# Interface edits in a minibinder against a Pyrobaculum metallopeptidase domain-containing protein

Target sequence: MEKIERILERYKIYIGVKDVKLVVRPYKTRDAFSDLTNRVIYLNEYLIDDEEVVEYLILRELIHIRLHMYPPMRYTGGLSYAEKFENTLYFLIPKEKVEEIREKMVKKLIEANRRLQ

Starting binder sequence: SRLEQRIRLGRFVHDHVPVGADTAEEALEDFREVLRRAYEELGVDRIEFPGYGPLDAEEIARRVREAAEARGITDAEQARRAAYDVLEDLAAND

Folding the sequences together gives this model.
Amino acid sequence: MEKIERILERYKIYIGVKDVKLVVRPYKTRDAFSDLTNRVIYLNEYLIDDEEVVEYLILRELIHIRLHMYPPMRYTGGLSYAEKFENTLYFLIPKEKVEEIREKMVKKLIEANRRLQ
Amino acid sequence: SRLEQRIRLGRFVHDHVPVGADTAEEALEDFREVLRRAYEELGVDRIEFPGYGPLDAEEIARRVREAAEARGITDAEQARRAAYDVLEDLAAND
């Protein structure tokens, strides 16, 4: 928890969002999600033992919160939501590493579900 | 596996659903399109959800729209939240 909070604080400053809360909950298949209006990040408790996964999930959700605050114009000819999201994410975590983290996360969720049976 | 497909669907949706919709209708349509893309990317026609059977992307989208309508949702963020709630309910039904 203390390490997770330090990760949140670091990326909050970098992404430029304030007043973000973090809650850990058990989910069967959901890795993380956010209440974008209230700025609450919910992390799956079965994933918090892996720092790389936690960093990725916090970063991903903070980018969504940022884009909720300052949404790209859908029809302006500028960067789309997906382009802004990917540019920010891949600048901080190389694309190939993101893919590795995503695969590791799927495996961890499968294992967690087996234990819940 | 069937569990892996459900997990990958949820992840794809959370990675790709945009938050820039102006209306609930727009948010629901964005969600439907992301589901279609997810099924295409996963290379599947149907995904098995325990208690619901095999569902395609349009069936999930219809369930989300029905849930939003039943709740009287007219706001884009509320619609997106309802969509995530439906996905979590489908995934949790073991």

The target comes from a metallopeptidase domain-containing protein of an unclassified Pyrobaculum. Its site comprises a strand with flanking loops (Y27 to T37), a helical patch (R60, E61, H64, H68 and Y81) and a helical face running from R102 to N113. The 94-residue binder meets it mainly through helix 1, the following loop and helix 4.

All structures and outcomes here are computed predictions rather than laboratory measurements. Each mutant is made from, and compared with, the best design so far, called the baseline.

## 1. L3M and A91T

The mutant combining L3M in helix 1 with A91T in helix 4 is predicted to bind worse. In the baseline, binder L3 rests against target I110 and N113, and binder A91 against target T29. The mutant cannot be placed reliably, so its contacts offer no explanation and neither edit can be singled out. Both are dropped.

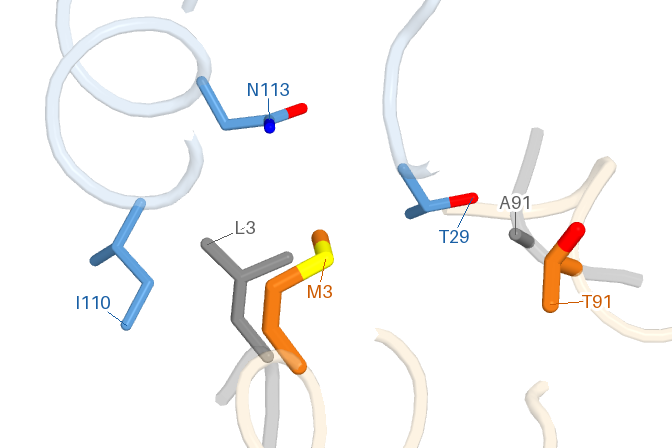
L3M and A91T near target T29, I110 and N113, with old side chains in gray, new ones in orange and target residues in blue. These views use one predicted model apiece and draw its polar contacts as dashes; the description keeps to bonds found in a majority of the models.

## 2. D15L

D15L, in helix 1, gives a large predicted loss. Binder D15 forms salt bridges with target R60 and R102 and a hydrogen bond with target Y56. The mutant's position on the target is uncertain, but an uncharged leucine probably suits this basic patch poorly. Aspartate stays.

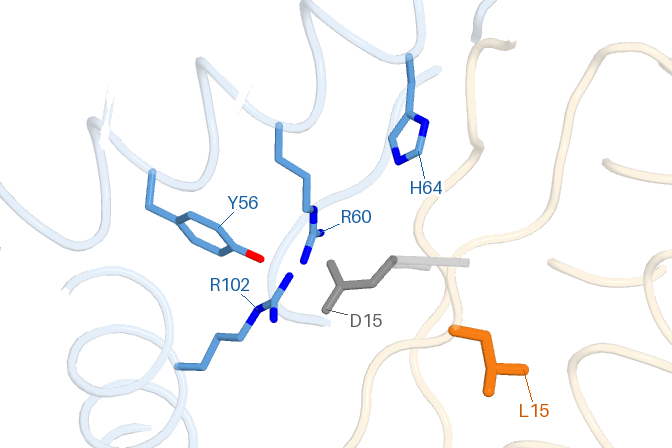
D15L laid onto the earlier design's pose, with target Y56, R60, H64 and R102.

## 3. R6Y

R6Y, also in helix 1, is predicted to be helpful. The arginine has no stable partner on the target, and the tyrosine only grazes target T29. Nearby, binder H14 gains a hydrogen bond to target E61, and binder R11 one to the backbone of target R102, while binder D15 loses its bond to target Y56. The benefit may therefore be indirect, through a shift in how the helix sits. This mutant becomes the baseline.

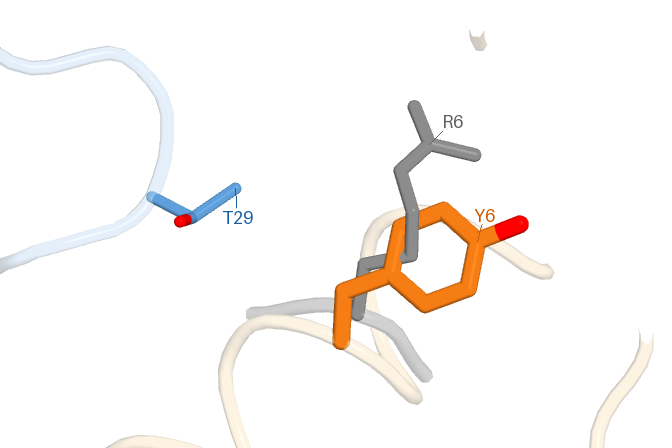
R6Y beside target T29.

## 4. H14Y and E77N

Together, H14Y in helix 1 and E77N in helix 4 produce a predicted loss. Binder H14 lies among target F33, R60, E61 and H64 and hydrogen-bonds to E61, whereas the tyrosine lies against target R30. At binder position 77, asparagine still touches target L36 but trades a hydrogen bond to that residue's backbone for one to target T37. Tyrosine may be too large for the histidine's niche, although the effects cannot be separated. Neither edit is kept.

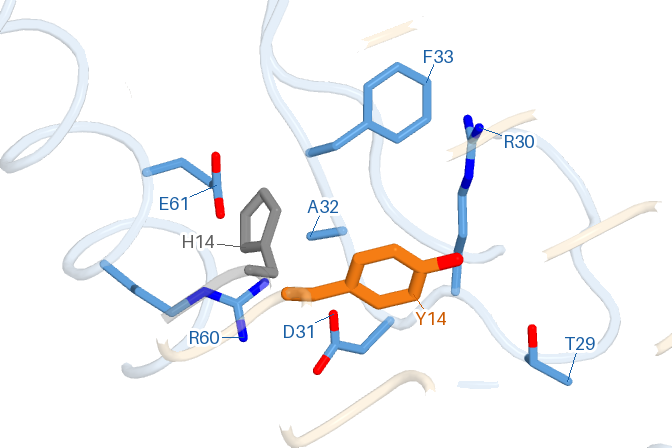
H14Y with target R30, F33, R60 and E61.

## 5. V19R

With V19R in the loop after helix 1, the design is predicted to bind better. Arginine retains the valine's packing against target L36, H64, H68 and Y81, but not L67. Its longer side chain may cover these rings more fully, though the similar contacts leave the reason open. V19R is carried forward.

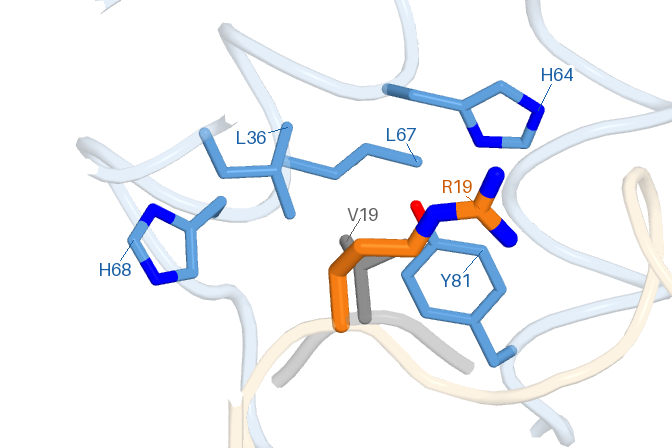
V19R among target L36, H64, L67, H68 and Y81.

## 6. D15L and R37I

Pairing D15L with R37I in helix 2 is predicted to be harmful. The leucine touches target R102 but gives up the aspartate's salt bridges to target R60 and R102. Binder position 37 makes no lasting contact in either form. Lost charge pairing is the likely cause, given the result for D15L alone. The baseline is unchanged.

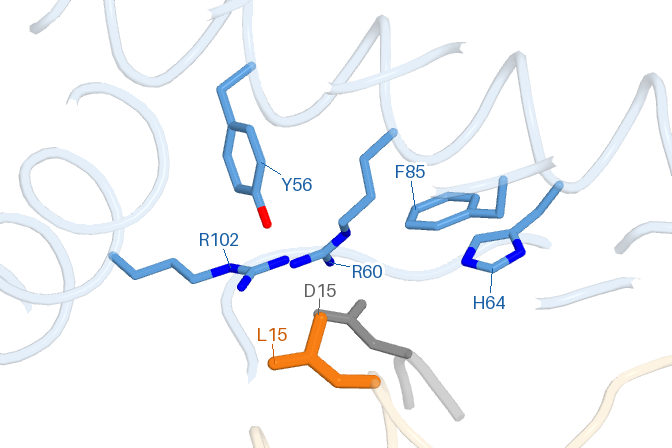
D15L with target Y56, R60, H64, F85 and R102.

## 7. P18G and R19V

The loop edits P18G and R19V bring a large predicted loss. Binder P18 sits against target Y81, which glycine scarcely reaches. Valine at binder position 19 retains target L36, H68 and Y81 but loses H64. The reversion undoes an earlier predicted gain, and glycine may also loosen a loop that proline holds rigid. Both edits are discarded.

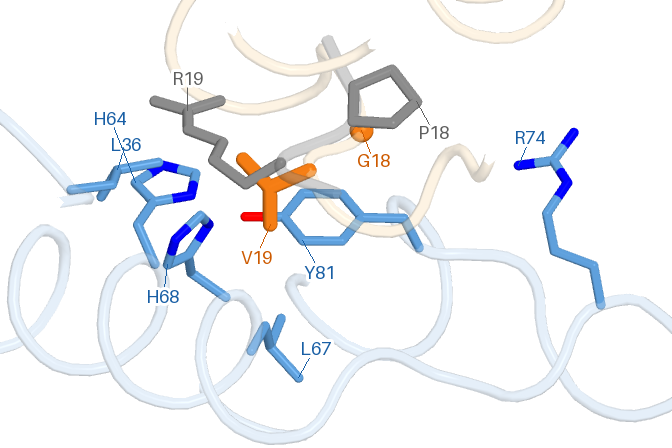
P18G and R19V with target L36, H64, H68 and Y81.

## 8. H16F

H16F, in helix 1, yields a predicted gain. The histidine touches target A82 and hydrogen-bonds to target E86. Phenylalanine forgoes that bond and lies against target A82, F85 and E86, suggesting that broader packing outweighs the polar interaction in this setting. H16F joins the baseline.

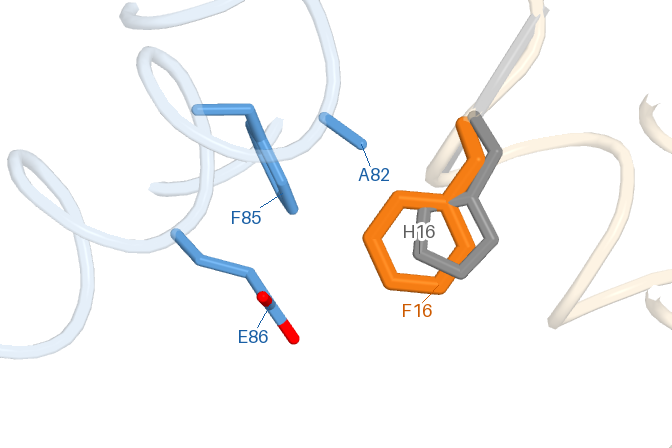
H16F beside target A82, F85 and E86.

## 9. Y6K and H14R

The mutant carrying Y6K and H14R in helix 1 is predicted to bind far worse. In the baseline, binder Y6 brushes target T29, while binder H14 touches target F33 and hydrogen-bonds to target E61. No dependable arrangement emerges for the mutant. Arginine, like tyrosine, may fit the histidine's niche poorly, but removing the favorable Y6 could contribute too. The baseline stands.

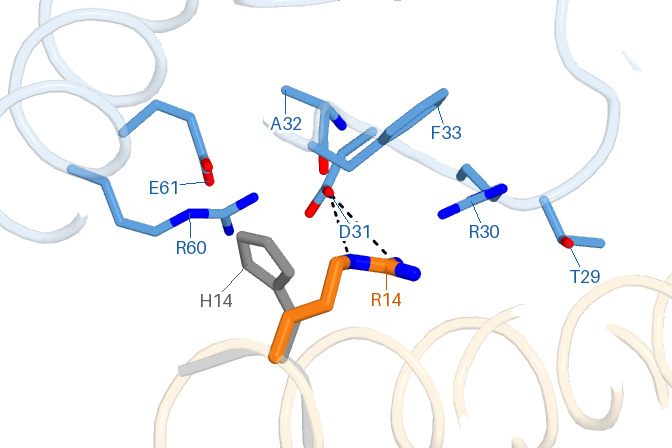
H14R with target R30, F33, R60 and E61.

## 10. E77Y

A large predicted loss follows from E77Y in helix 4. The glutamate leans on target L36, whereas the tyrosine leaves that residue and only skims target D35 and T37. The rigid ring plausibly cannot settle where the flexible glutamate does. Glutamate is retained.

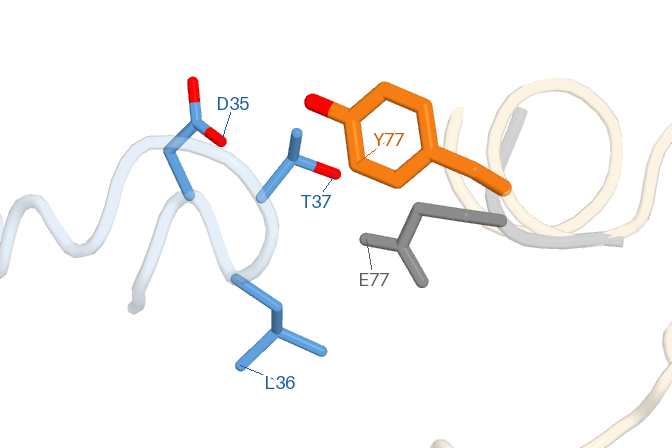
E77Y near target D35, L36 and T37.

## 11. R19D

R19D, in the loop, is predicted to be very harmful. Aspartate keeps the arginine's contact with target L36 and H68 and adds a hydrogen bond to H68, but no longer reaches target H64 or Y81. Taken with the valine variants, this suggests that length matters here, and the reversed charge may add to the cost. Arginine stays.

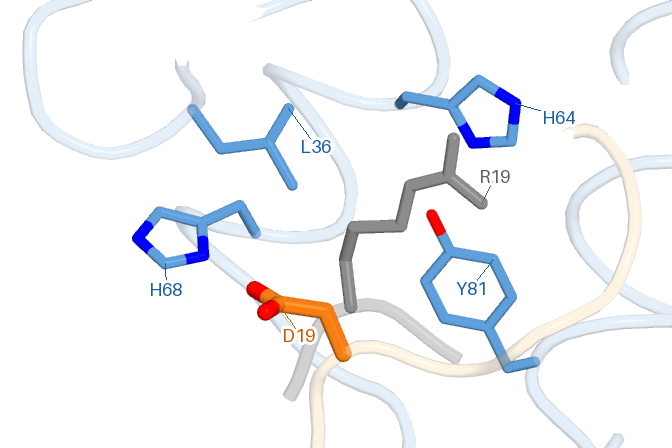
R19D among target L36, H64, H68 and Y81.

## 12. F16Y and R81L

Combining F16Y in helix 1 with R81L in helix 4 gives a predicted gain. Binder position 81 exchanges a salt bridge with target D35 for packing against target F33 and D35. Binder Y16 holds none of the phenylalanine's contacts steadily, and binder D15 loses its salt bridge to target R60. Nonpolar contact between leucine and the target's F33 ring is a plausible source of the gain, but neither edit is tested alone. Both are carried forward.

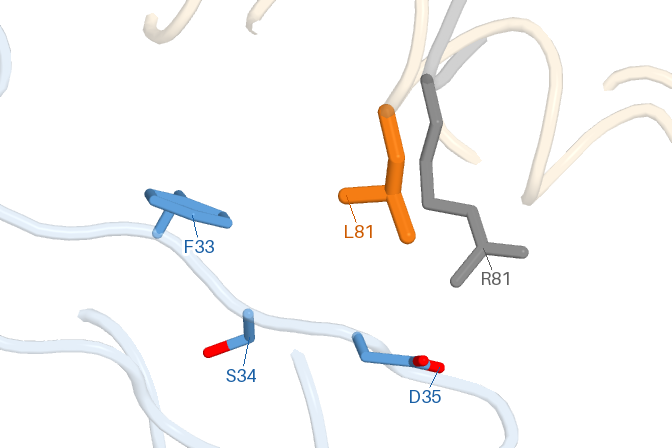
R81L beside target F33, S34 and D35.

## 13. I7H and A91T

With I7H in helix 1 and A91T in helix 4, the design is predicted to bind worse. Binder I7 contacts target T29 and L109. Histidine keeps target L109, meets target D31 and hydrogen-bonds to the target T29 backbone. The threonine preserves the alanine's backbone bond to target K28 and adds contact with target T29. However, binder E4, R8 and R11 lose interactions with target I110, V106 and R102, respectively, so the polar ring may unseat helix 1. A91T could also be responsible, and both edits are dropped.

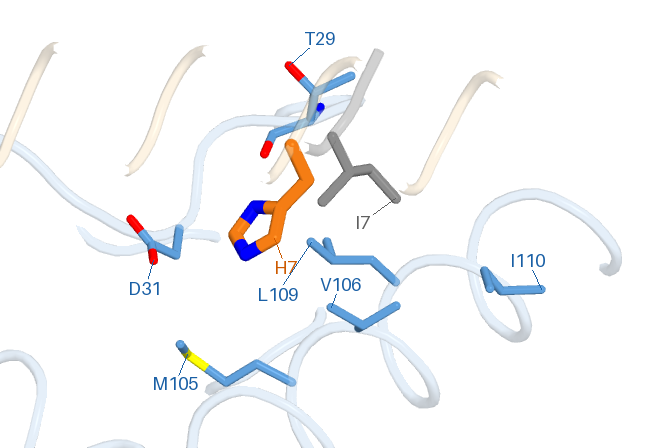
I7H with target T29, D31, V106, L109 and I110.

## 14. R63I

R63I, in helix 3, results in a predicted loss. Neither side chain engages the target steadily, so direct contacts do not explain it. Interactions shift elsewhere, including loss of the hydrogen bond between binder H14 and target E61, which may reflect an effect on the binder's fold. The edit is not kept.

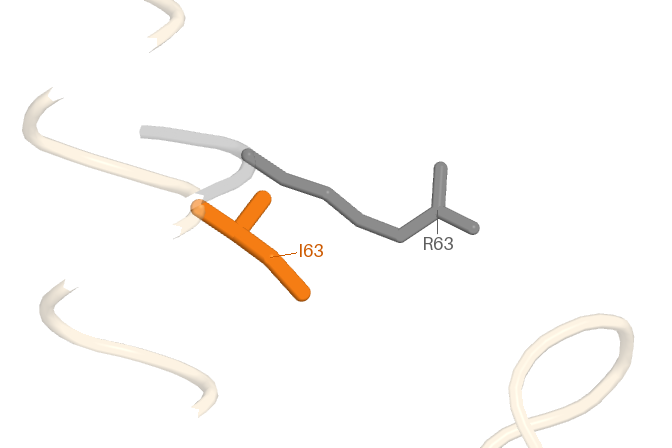
R63I, with no target residue close enough to be drawn.

## 15. L3M

On its own, L3M in helix 1 is predicted to be helpful. Leucine touches target K28, I110 and N113, and methionine only N113, so local packing does not account for the gain. A new salt bridge between binder E88 and target R30 may contribute. The result casts suspicion on A91T in mutant 1, although the baselines differ. L3M is adopted.

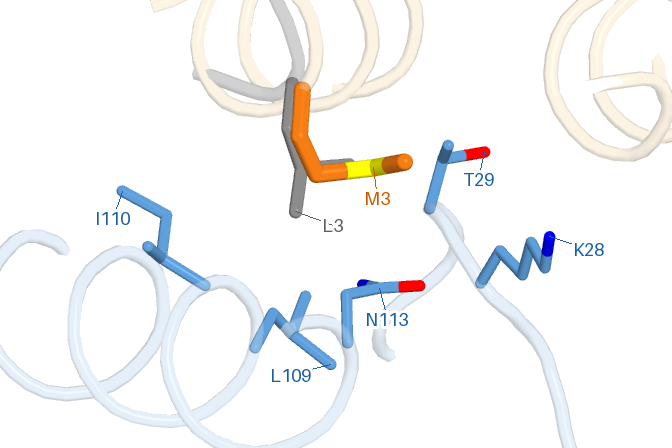
L3M near target K28, I110 and N113.

## 16. L81H

The helix 4 mutant L81H is predicted to bind much worse. Histidine replaces the leucine's packing against target F33 and D35 with a hydrogen bond to the backbone of target S34, while binder R80 loses its own bond to that backbone. This part of the strand appears to prefer a nonpolar partner, consistent with mutant 12. Leucine is retained.

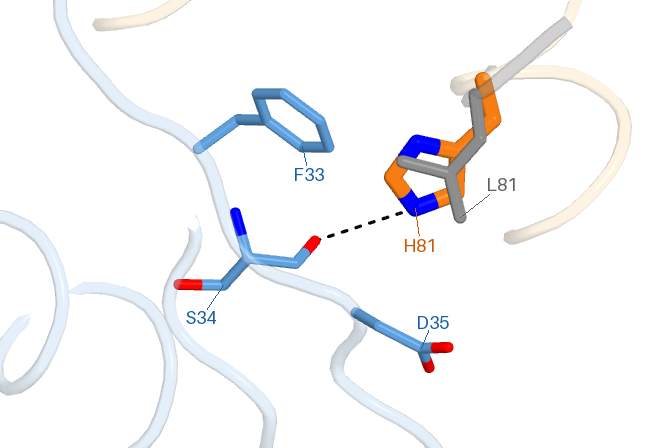
L81H beside target F33, S34 and D35.

## Final design and target preferences

The best design overall is mutant 15, which is predicted to bind far better than the start. It differs from the start by L3M, R6Y, H16Y, V19R and R81L.

Final binder sequence: SRMEQYIRLGRFVHDYVPRGADTAEEALEDFREVLRRAYEELGVDRIEFPGYGPLDAEEIARRVREAAEARGITDAEQARLAAYDVLEDLAAND

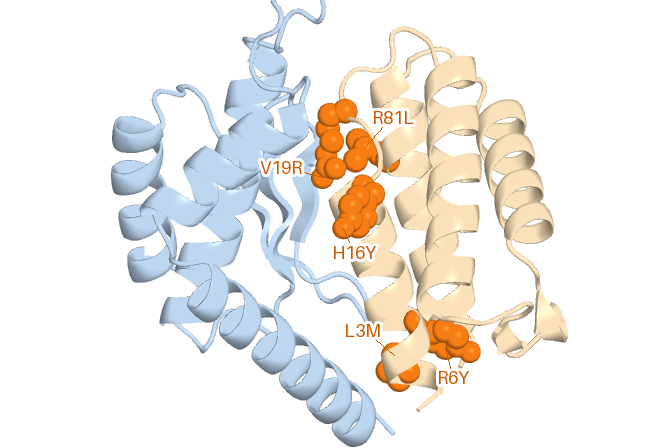
The whole final complex, with the target in pale blue, the binder in pale orange and side chains that differ from the start as orange spheres.

Along binder helix 1, the predictions favor an acidic residue at position 15, facing target R102. They also appear to favor histidine at 14 beside target E61 and a nonpolar side chain at 7 against target T29 and L109, although that evidence comes from paired edits. Binder R8 and R11 form salt bridges with target E103 but are never varied. Methionine at binder position 3 and tyrosine at 6 are preferred for less evident reasons. At 16, phenylalanine is favored over histidine, while tyrosine's own contribution is unresolved.

In the binder loop, the predictions favor a long arginine at 19, spanning target L36, H64 and Y81. On helix 4, they favor leucine at 81 against target F33, and glutamate over tyrosine at 77 against target L36. Binder R80 and E88, both unedited, add hydrogen bonds to the target's strand and the loop before it.

The edits to avoid, according to the predictions, are those that remove the charge at binder position 15, put a short or acidic residue at 19, or place a bulky ring at 77 or a polar ring at 81. Larger residues at 14 are probably unfavorable too, and R63I carries a predicted cost despite lying outside the interface.